A phenylalanine on one of the target's helices offers a flat, water-shy ring to any binder that comes near. It belongs to a GGDEF domain-containing protein from Oscillatoriales, approached here by a 78-residue minibinder. Every structure and binding effect below is computed, and nothing has been measured.

Target: MAESGEPLSLILCDIDYFKIYNDTYGYQGGDDCLRKVAEAICQVVKSPSDLVARYGGEEFVIILPRTDATEAMNIAEKVRLNVQQMALPFKSQKFIGLPNSIVTISLGVACTIPSANSSAEILFSEADKALYQSKREGRNCTTLSSVFNFRF

Starting binder: MIKLRKVNPISNPKELILIGIQLRLMLSSDEPLTKEERKEAAKVAEEAIKALKKYYKEGDFGFGRKAFQKALKELRKN

The predicted pose of the binder on its target:
């Protein structure tokens, strides 16, 4: 019997303006923020098969087996909203132009149906490009990787 | 919960993430894995679990260690 591959989705998250946050609240404040953001992610992403990890200073990854692009976008939006709803204060006299008085995150989503030619590096790069687009679109948003969607 | 201070002489949590993605790509593909591919992937999964234990407490990644352990179980399934 021929079997098709199951979808695999990747979400990359970045805390918006985190360097400014650290400058404002110190490294201890930044560490507290990182913990709270991680908790908000894990409140949404609970399956033992899913991987949640921090891979950079303010960067998180979510790996979602058996999850298509629509499901992954819904999960990413739940994560974004959960972080926003924590209403963690973020005020800086130095950067009056901060769009919100609270901590937010930006997210990039990529999805694939794995094949023999699939690459972890390519999937990661697609999610990373989507994350970059979210930042270009004004932050505090989620972008799905696709050739058509990313060229807007 | 998540700490990336000076605990990373590997200095490359991204490598662990890429391994996690790679294992799931292999397990989710419609192409069956050969016996040798399963054996090599299982070795990689074991090394990833060791690296996670070395640098992170069980709860630091929420589901990170369990995800690798589940992948390993699937790779060894008869």

The binder's first helix lies across target residues Leu8, Leu10, Ile63 and Phe124, while a later loop and the third helix flank the strand around target Val52. All substitutions are in the binder, and each design is compared with the parent sequence, the best so far.

## Helix and loop

Problem: What happens with methionine in place of Leu25 and leucine in place of Asp60?

Solution: The modelled interaction gets stronger, and this becomes the parent sequence. Met25 keeps leucine's contacts and also reaches target Leu123. Asp60 had no steady partner, whereas Leu60 rests against target Arg54 and Tyr55, and neighbouring Phe61 gains a backbone hydrogen bond to that arginine. Either substitution could be responsible.

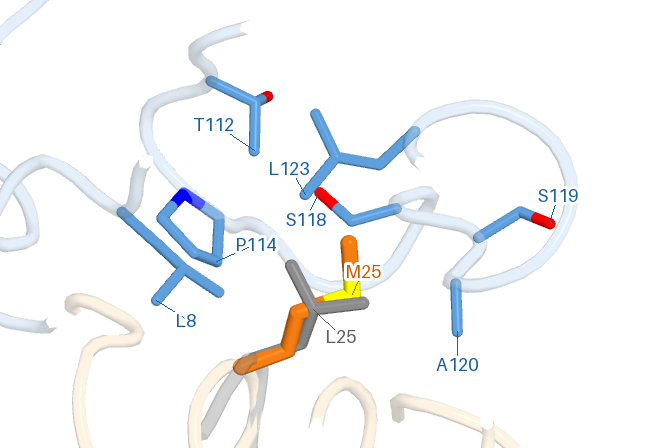
Methionine in place of Leu25 near target Leu8 and Leu123, with the old side chain gray, the new one orange and target residues blue. The close-ups each come from a single predicted structure, whose polar contacts are dashed; the text counts only contacts that most of the models share.

## A larger ring

Problem: How does the binder fare with phenylalanine in place of Met1 and tryptophan in place of Phe61?

Solution: It comes out behind in the prediction. Position 1 only grazes the target either way. Trp61 still meets target Ala53 and Arg54 but loses Tyr55 and the backbone bond, perhaps because its bulk shifts the loop.

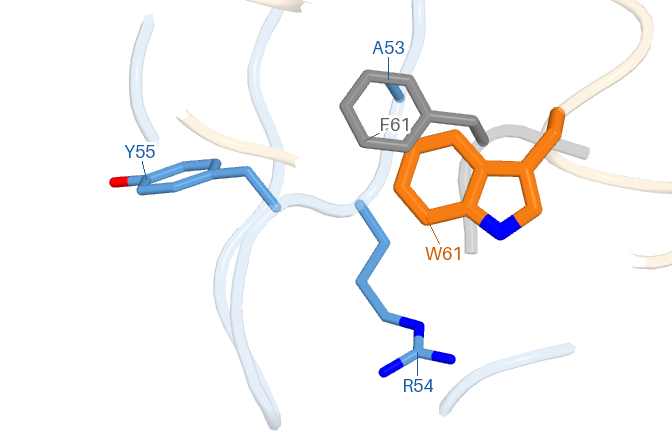
Tryptophan in place of Phe61, beside target Ala53, Arg54 and Tyr55.

## Scattered positions

Problem: What about alanine in place of Pro13, histidine in place of Gln22, valine in place of Ser29 and isoleucine in place of Phe63?

Solution: Predicted binding is much weaker. The first three keep their partners, but Ile63 loses target Ala38, and Phe61's backbone bond disappears. No single cause can be separated out.

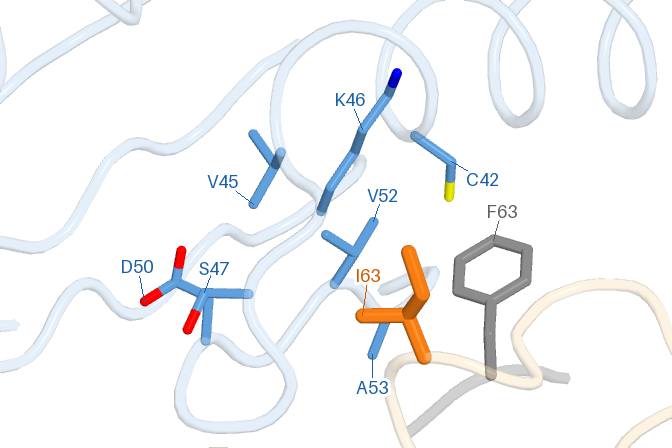
Isoleucine in place of Phe63, near target Cys42 and Val52.

## An acid in the helix

Problem: What follows from histidine in place of Ile2 and aspartate in place of Ile17?

Solution: This design falls far behind, and the model cannot place it reliably. Ile2 was peripheral, while Ile17 nestled among target Tyr55, Val61 and Phe124. Burying a charge there is the likely cost.

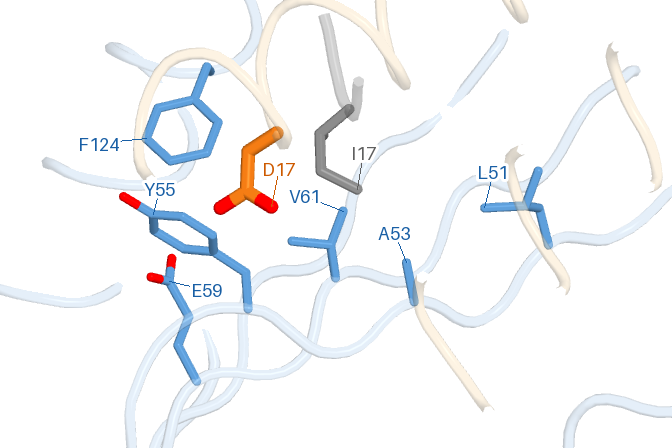
Aspartate in place of Ile17, with target Tyr55, Val61 and Phe124.

## Two helices

Problem: What is the effect of methionine in place of Leu18 and phenylalanine in place of Lys70?

Solution: The modelled interaction weakens sharply. Met18 keeps leucine's partners, while Phe70 loses target Pro48. Phe61 also gives up target Ala53 and its backbone bond, suggesting a disturbance beyond the substituted positions.

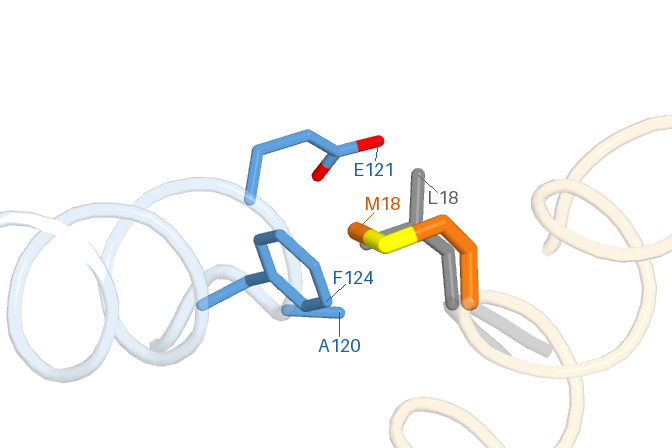
Methionine in place of Leu18, facing target Ala120, Glu121 and Phe124.

## Polar side chains

Problem: How does a design do with lysine in place of Ser28, glutamine in place of Phe61, aspartate in place of Phe63 and serine in place of Lys66?

Solution: It ends up far behind in the prediction, with no dependable binding position. Ser28 sat against target Glu6 and Pro114, and the phenylalanines covered target Cys42, Val52 and Ala53. Removing both rings may sacrifice too much nonpolar contact.

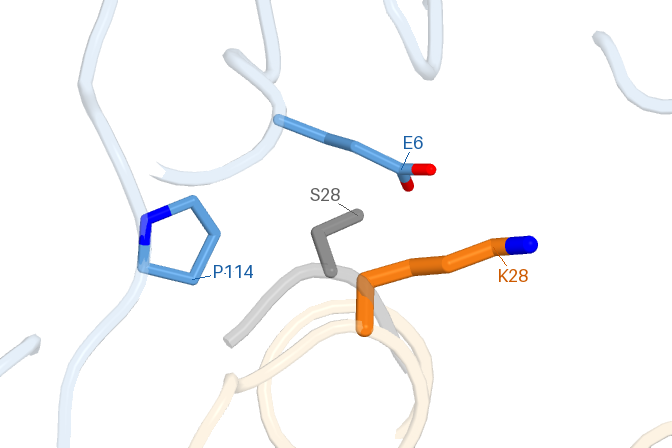
Lysine in place of Ser28, near target Glu6 and Pro114.

## Branched side chains

Problem: What comes of leucine in place of Pro13 and isoleucine in place of Phe61?

Solution: Computed binding gets much weaker. Leu13 still meets target Tyr55, but Ile61 only brushes Ala53 and loses the backbone bond. Hydrophobicity alone seems insufficient here.

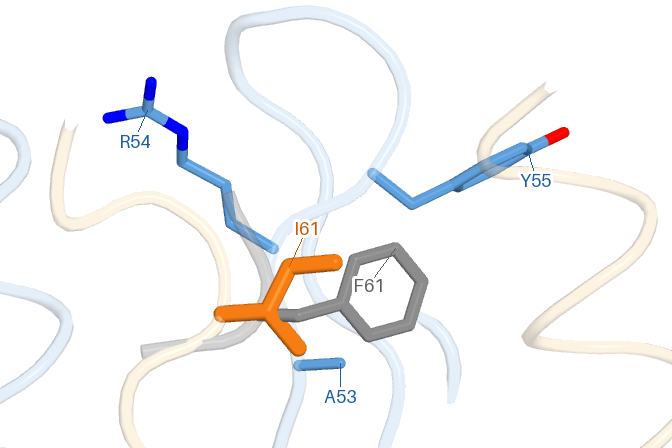
Isoleucine in place of Phe61, beside target Ala53, Arg54 and Tyr55.

## Rings and glycines

Problem: What happens with glycine in place of Met1, phenylalanine in place of both Leu18 and Gly20, and proline in place of Gly62?

Solution: The design comes out ahead in the prediction and becomes the parent sequence. Phe20 covers target Leu51 and Ile63, where glycine offered almost nothing, and Pro62 newly meets target Cys42 and Val52. Phe18 keeps leucine's partners, and Gly1 stays peripheral. Elsewhere, Leu60 gains a backbone bond to target Arg54 and Glu74 a salt bridge to target Arg66, though Ile17 and Ile21 lose target Phe124. Filling empty space plausibly contributes.

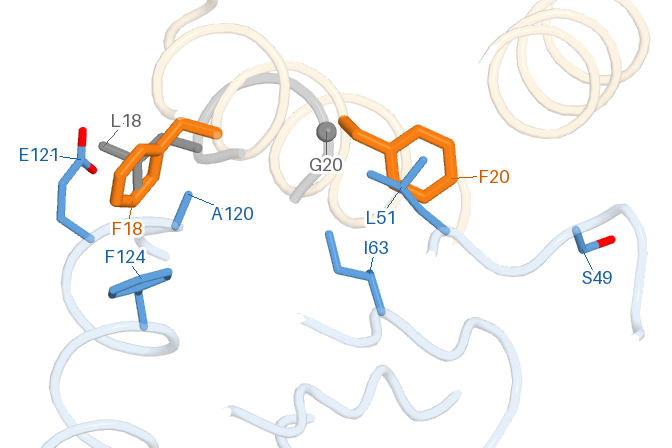
Phenylalanine in place of Leu18 and Gly20, with target Leu51, Ile63 and Phe124.

## The loops

Problem: What about alanine in place of Asp30 and asparagine in place of Phe63?

Solution: Modelled binding strengthens, and both substitutions join the parent sequence. Phe63 had only a faint touch on target Cys42 by now, while asparagine's amide hydrogen-bonds to the backbone of target Asp50 and Val52. Ala30 keeps target Ser4 and sheds a charge near the target's acidic N-terminus, which may also help.

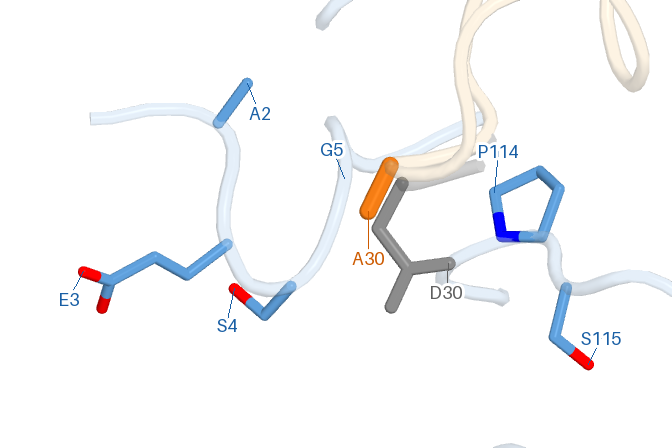
Alanine in place of Asp30, near target Glu3 and Ser4.

## An amide by the strand

Problem: How does the binder respond to valine in place of Ile2 and asparagine in place of Phe61?

Solution: The predicted interaction gets weaker. Val2 remains peripheral. Asn61 trades contact with target Ala53 for a hydrogen bond to the Arg54 backbone, which apparently fails to make up for the ring.

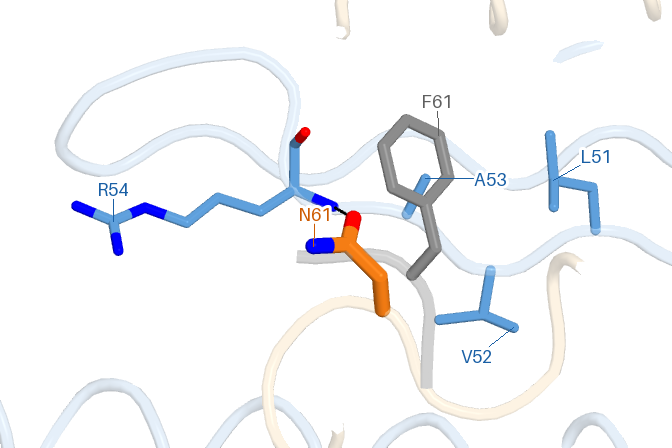
Asparagine in place of Phe61, beside target Ala53 and Arg54.

## Aromatic substitutions

Problem: What follows from tyrosine in place of Phe18 and phenylalanine in place of Lys66?

Solution: The prediction hardly moves, so the parent sequence stays. Tyr18 meets the same target Ala120, Glu121 and Phe124, and position 66 still only skims target Pro48.

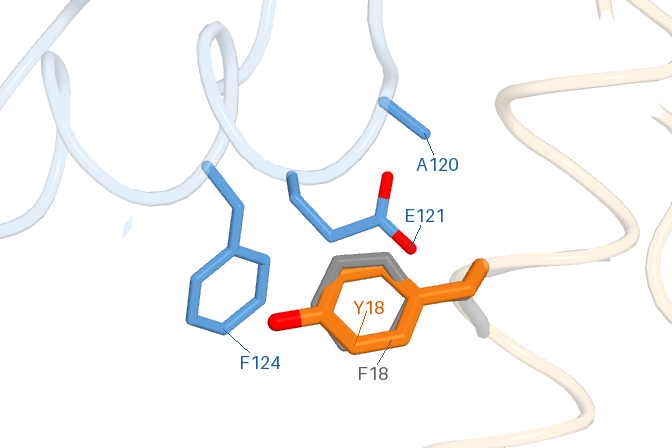
Tyrosine in place of Phe18, facing target Ala120, Glu121 and Phe124.

## Adjacent helix positions

Problem: What is the effect of isoleucine in place of Arg24 and tryptophan in place of Met25?

Solution: This pair comes out behind in the prediction. Ile24 removes a like-charge encounter with target Arg66, and Trp25 adds target Thr112 and a hydrogen bond to the Ser115 backbone. Yet the salt bridges to target Glu121 and Arg66 vanish, possibly because the large ring displaces the helix.

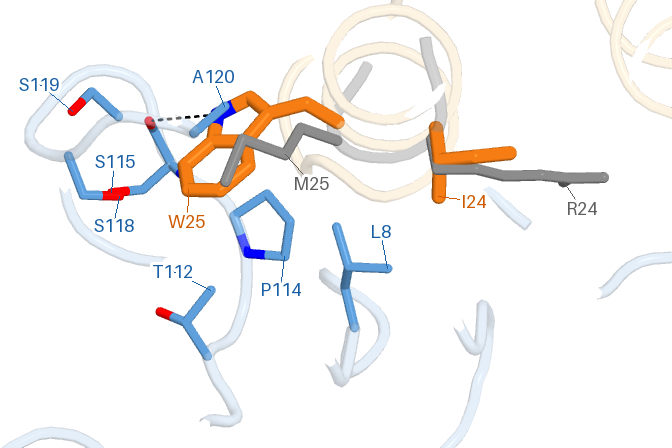
Tryptophan in place of Met25 and isoleucine in place of Arg24, with target Leu8, Thr112 and Ser115.

## Methionines

Problem: What comes of methionine in place of both Phe20 and Glu58?

Solution: Modelled binding holds about level. Met20 covers target Leu51 and Ile63 as the ring did, so aromaticity appears optional. Position 58 stays at the fringe.

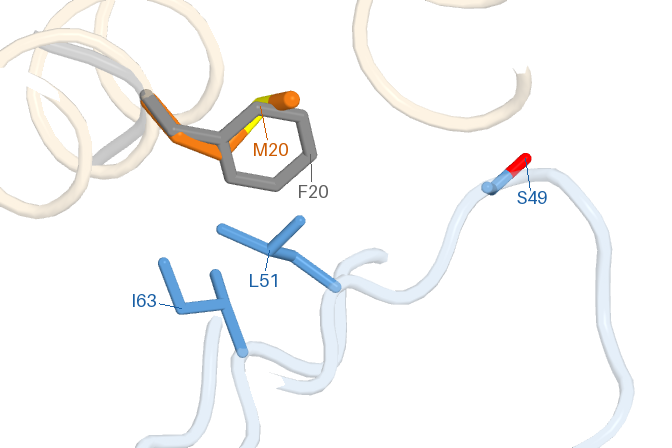
Methionine in place of Phe20, against target Leu51 and Ile63.

## Around the target's phenylalanine

Problem: What about arginine in place of Lys14 and tyrosine in place of Phe18?

Solution: The design is roughly even in the prediction. Arg14 keeps target Phe124 but loses Tyr55, and tyrosine's hydroxyl again finds no new partner.

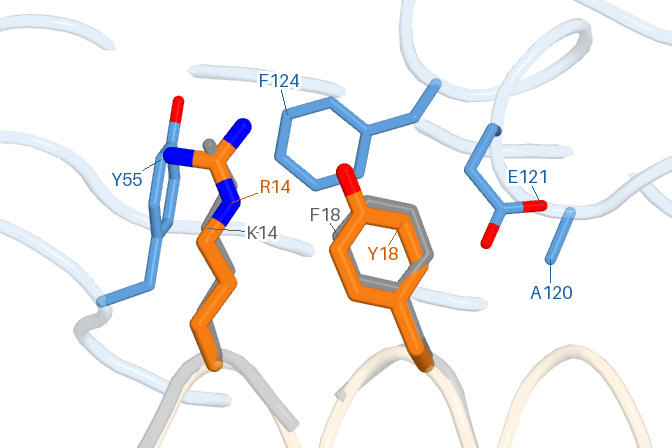
Tyrosine in place of Phe18 and arginine in place of Lys14, near target Tyr55 and Phe124.

## The helix face

Problem: What happens with glutamate in place of Ile21 and threonine in place of Met25?

Solution: The design drops far behind, and its modelled placement becomes unreliable. Ile21 sat among target Leu10, Ile63 and Ala120, with Met25 reaching Leu8 and Leu123. A charge and a short polar group probably suit this greasy surface poorly.

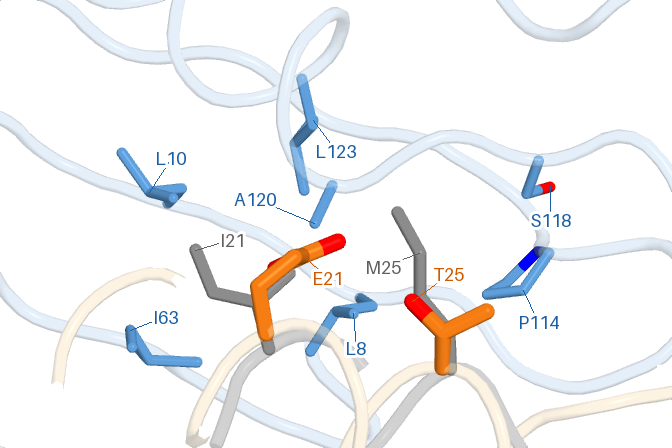
Threonine in place of Met25 and glutamate in place of Ile21, laid onto the earlier design's pose near target Leu8, Leu10 and Ile63.

## Added bulk

Problem: How does the binder fare with tyrosine in place of both Phe20 and Asn63, glutamine in place of Ala30 and leucine in place of Ala67?

Solution: Predicted binding weakens greatly. Tyr20 and Gln30 add hydrogen bonds to the target backbone, and Leu67 reaches target Ser49. However, Tyr63 has no steady partner, and Leu60 loses target Arg54. Losing the hold on the strand may outweigh the gains.

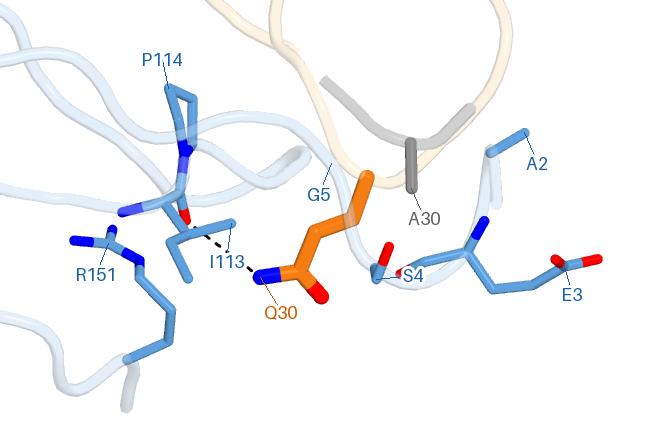
Glutamine in place of Ala30, near target Ser4, Ile113 and Pro114.

## Charges at the rim

Problem: What follows from lysine in place of Arg5 and aspartate in place of Lys70?

Solution: The modelled interaction is essentially unchanged. Lys5 drops the salt bridge to target Glu121, while Asp70 adds a hydrogen bond to target Ser49. These may cancel, or both may matter little.

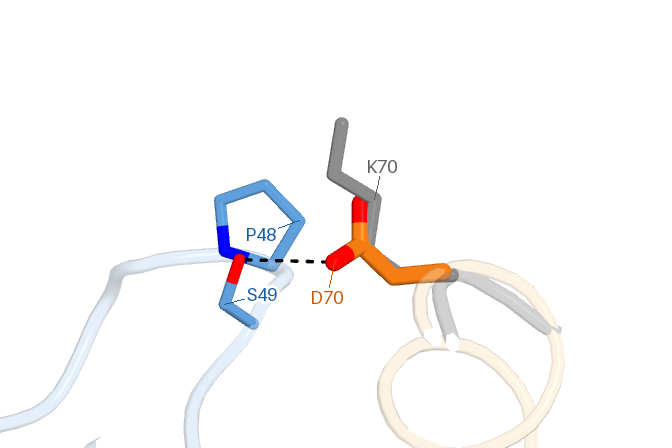
Aspartate in place of Lys70, beside target Pro48 and Ser49.

## Along the edge

Problem: What is the effect of arginine in place of Lys14 and leucine in place of Glu58?

Solution: The prediction stays about the same. Arg14 only brushes target Tyr55 and Phe124, and Leu58 loses a faint touch on target Arg54, suggesting that neither position is demanding.

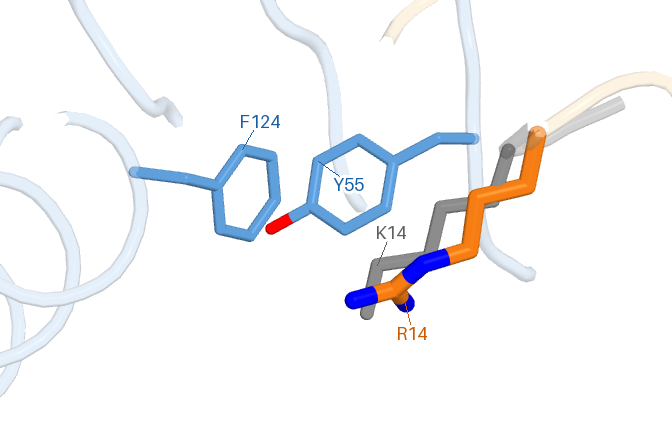
Arginine in place of Lys14, near target Tyr55 and Phe124.

## What the target wants

The best design is the one that introduced Ala30 and Asn63, and it also carries Gly1, Phe18, Phe20, Met25, Leu60 and Pro62. It comes out far ahead of the start in the prediction, with a confidently modelled interface.

Final binder: GIKLRKVNPISNPKELIFIFIQLRMMLSSAEPLTKEERKEAAKVAEEAIKALKKYYKEGLFPNGRKAFQKALKELRKN

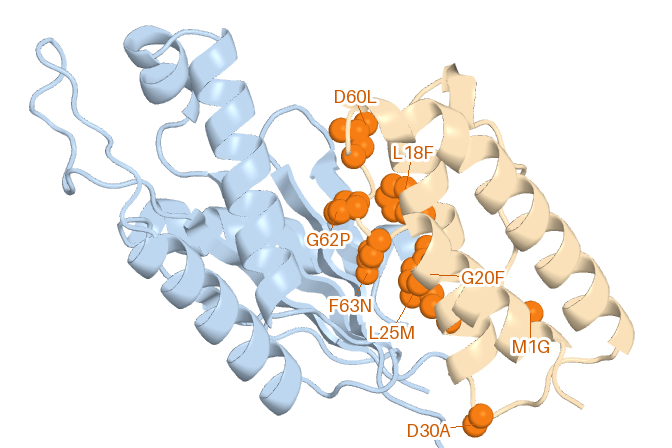
The final complex, with the target pale blue, the binder pale orange and side chains that differ from the start as orange spheres.

The predictions favor a hydrophobic helix face: isoleucine at binder positions 17 and 21, methionine at 25, phenylalanine or tyrosine at 18, and phenylalanine or methionine at 20. Along the target's strand from Asp50 to Arg54, they favor the binder loop Leu60, Phe61, Pro62 and Asn63, which combines nonpolar contact with hydrogen bonds to the target backbone. Binder positions 14, 58 and 66 appear tolerant.

Because substitutions always came in groups, individual preferences remain inferences. Still, the predictions argue against acids at 17 or 21, tryptophan or threonine at 25, replacing Phe61, and adding contacts at the expense of the loop's hold on the strand.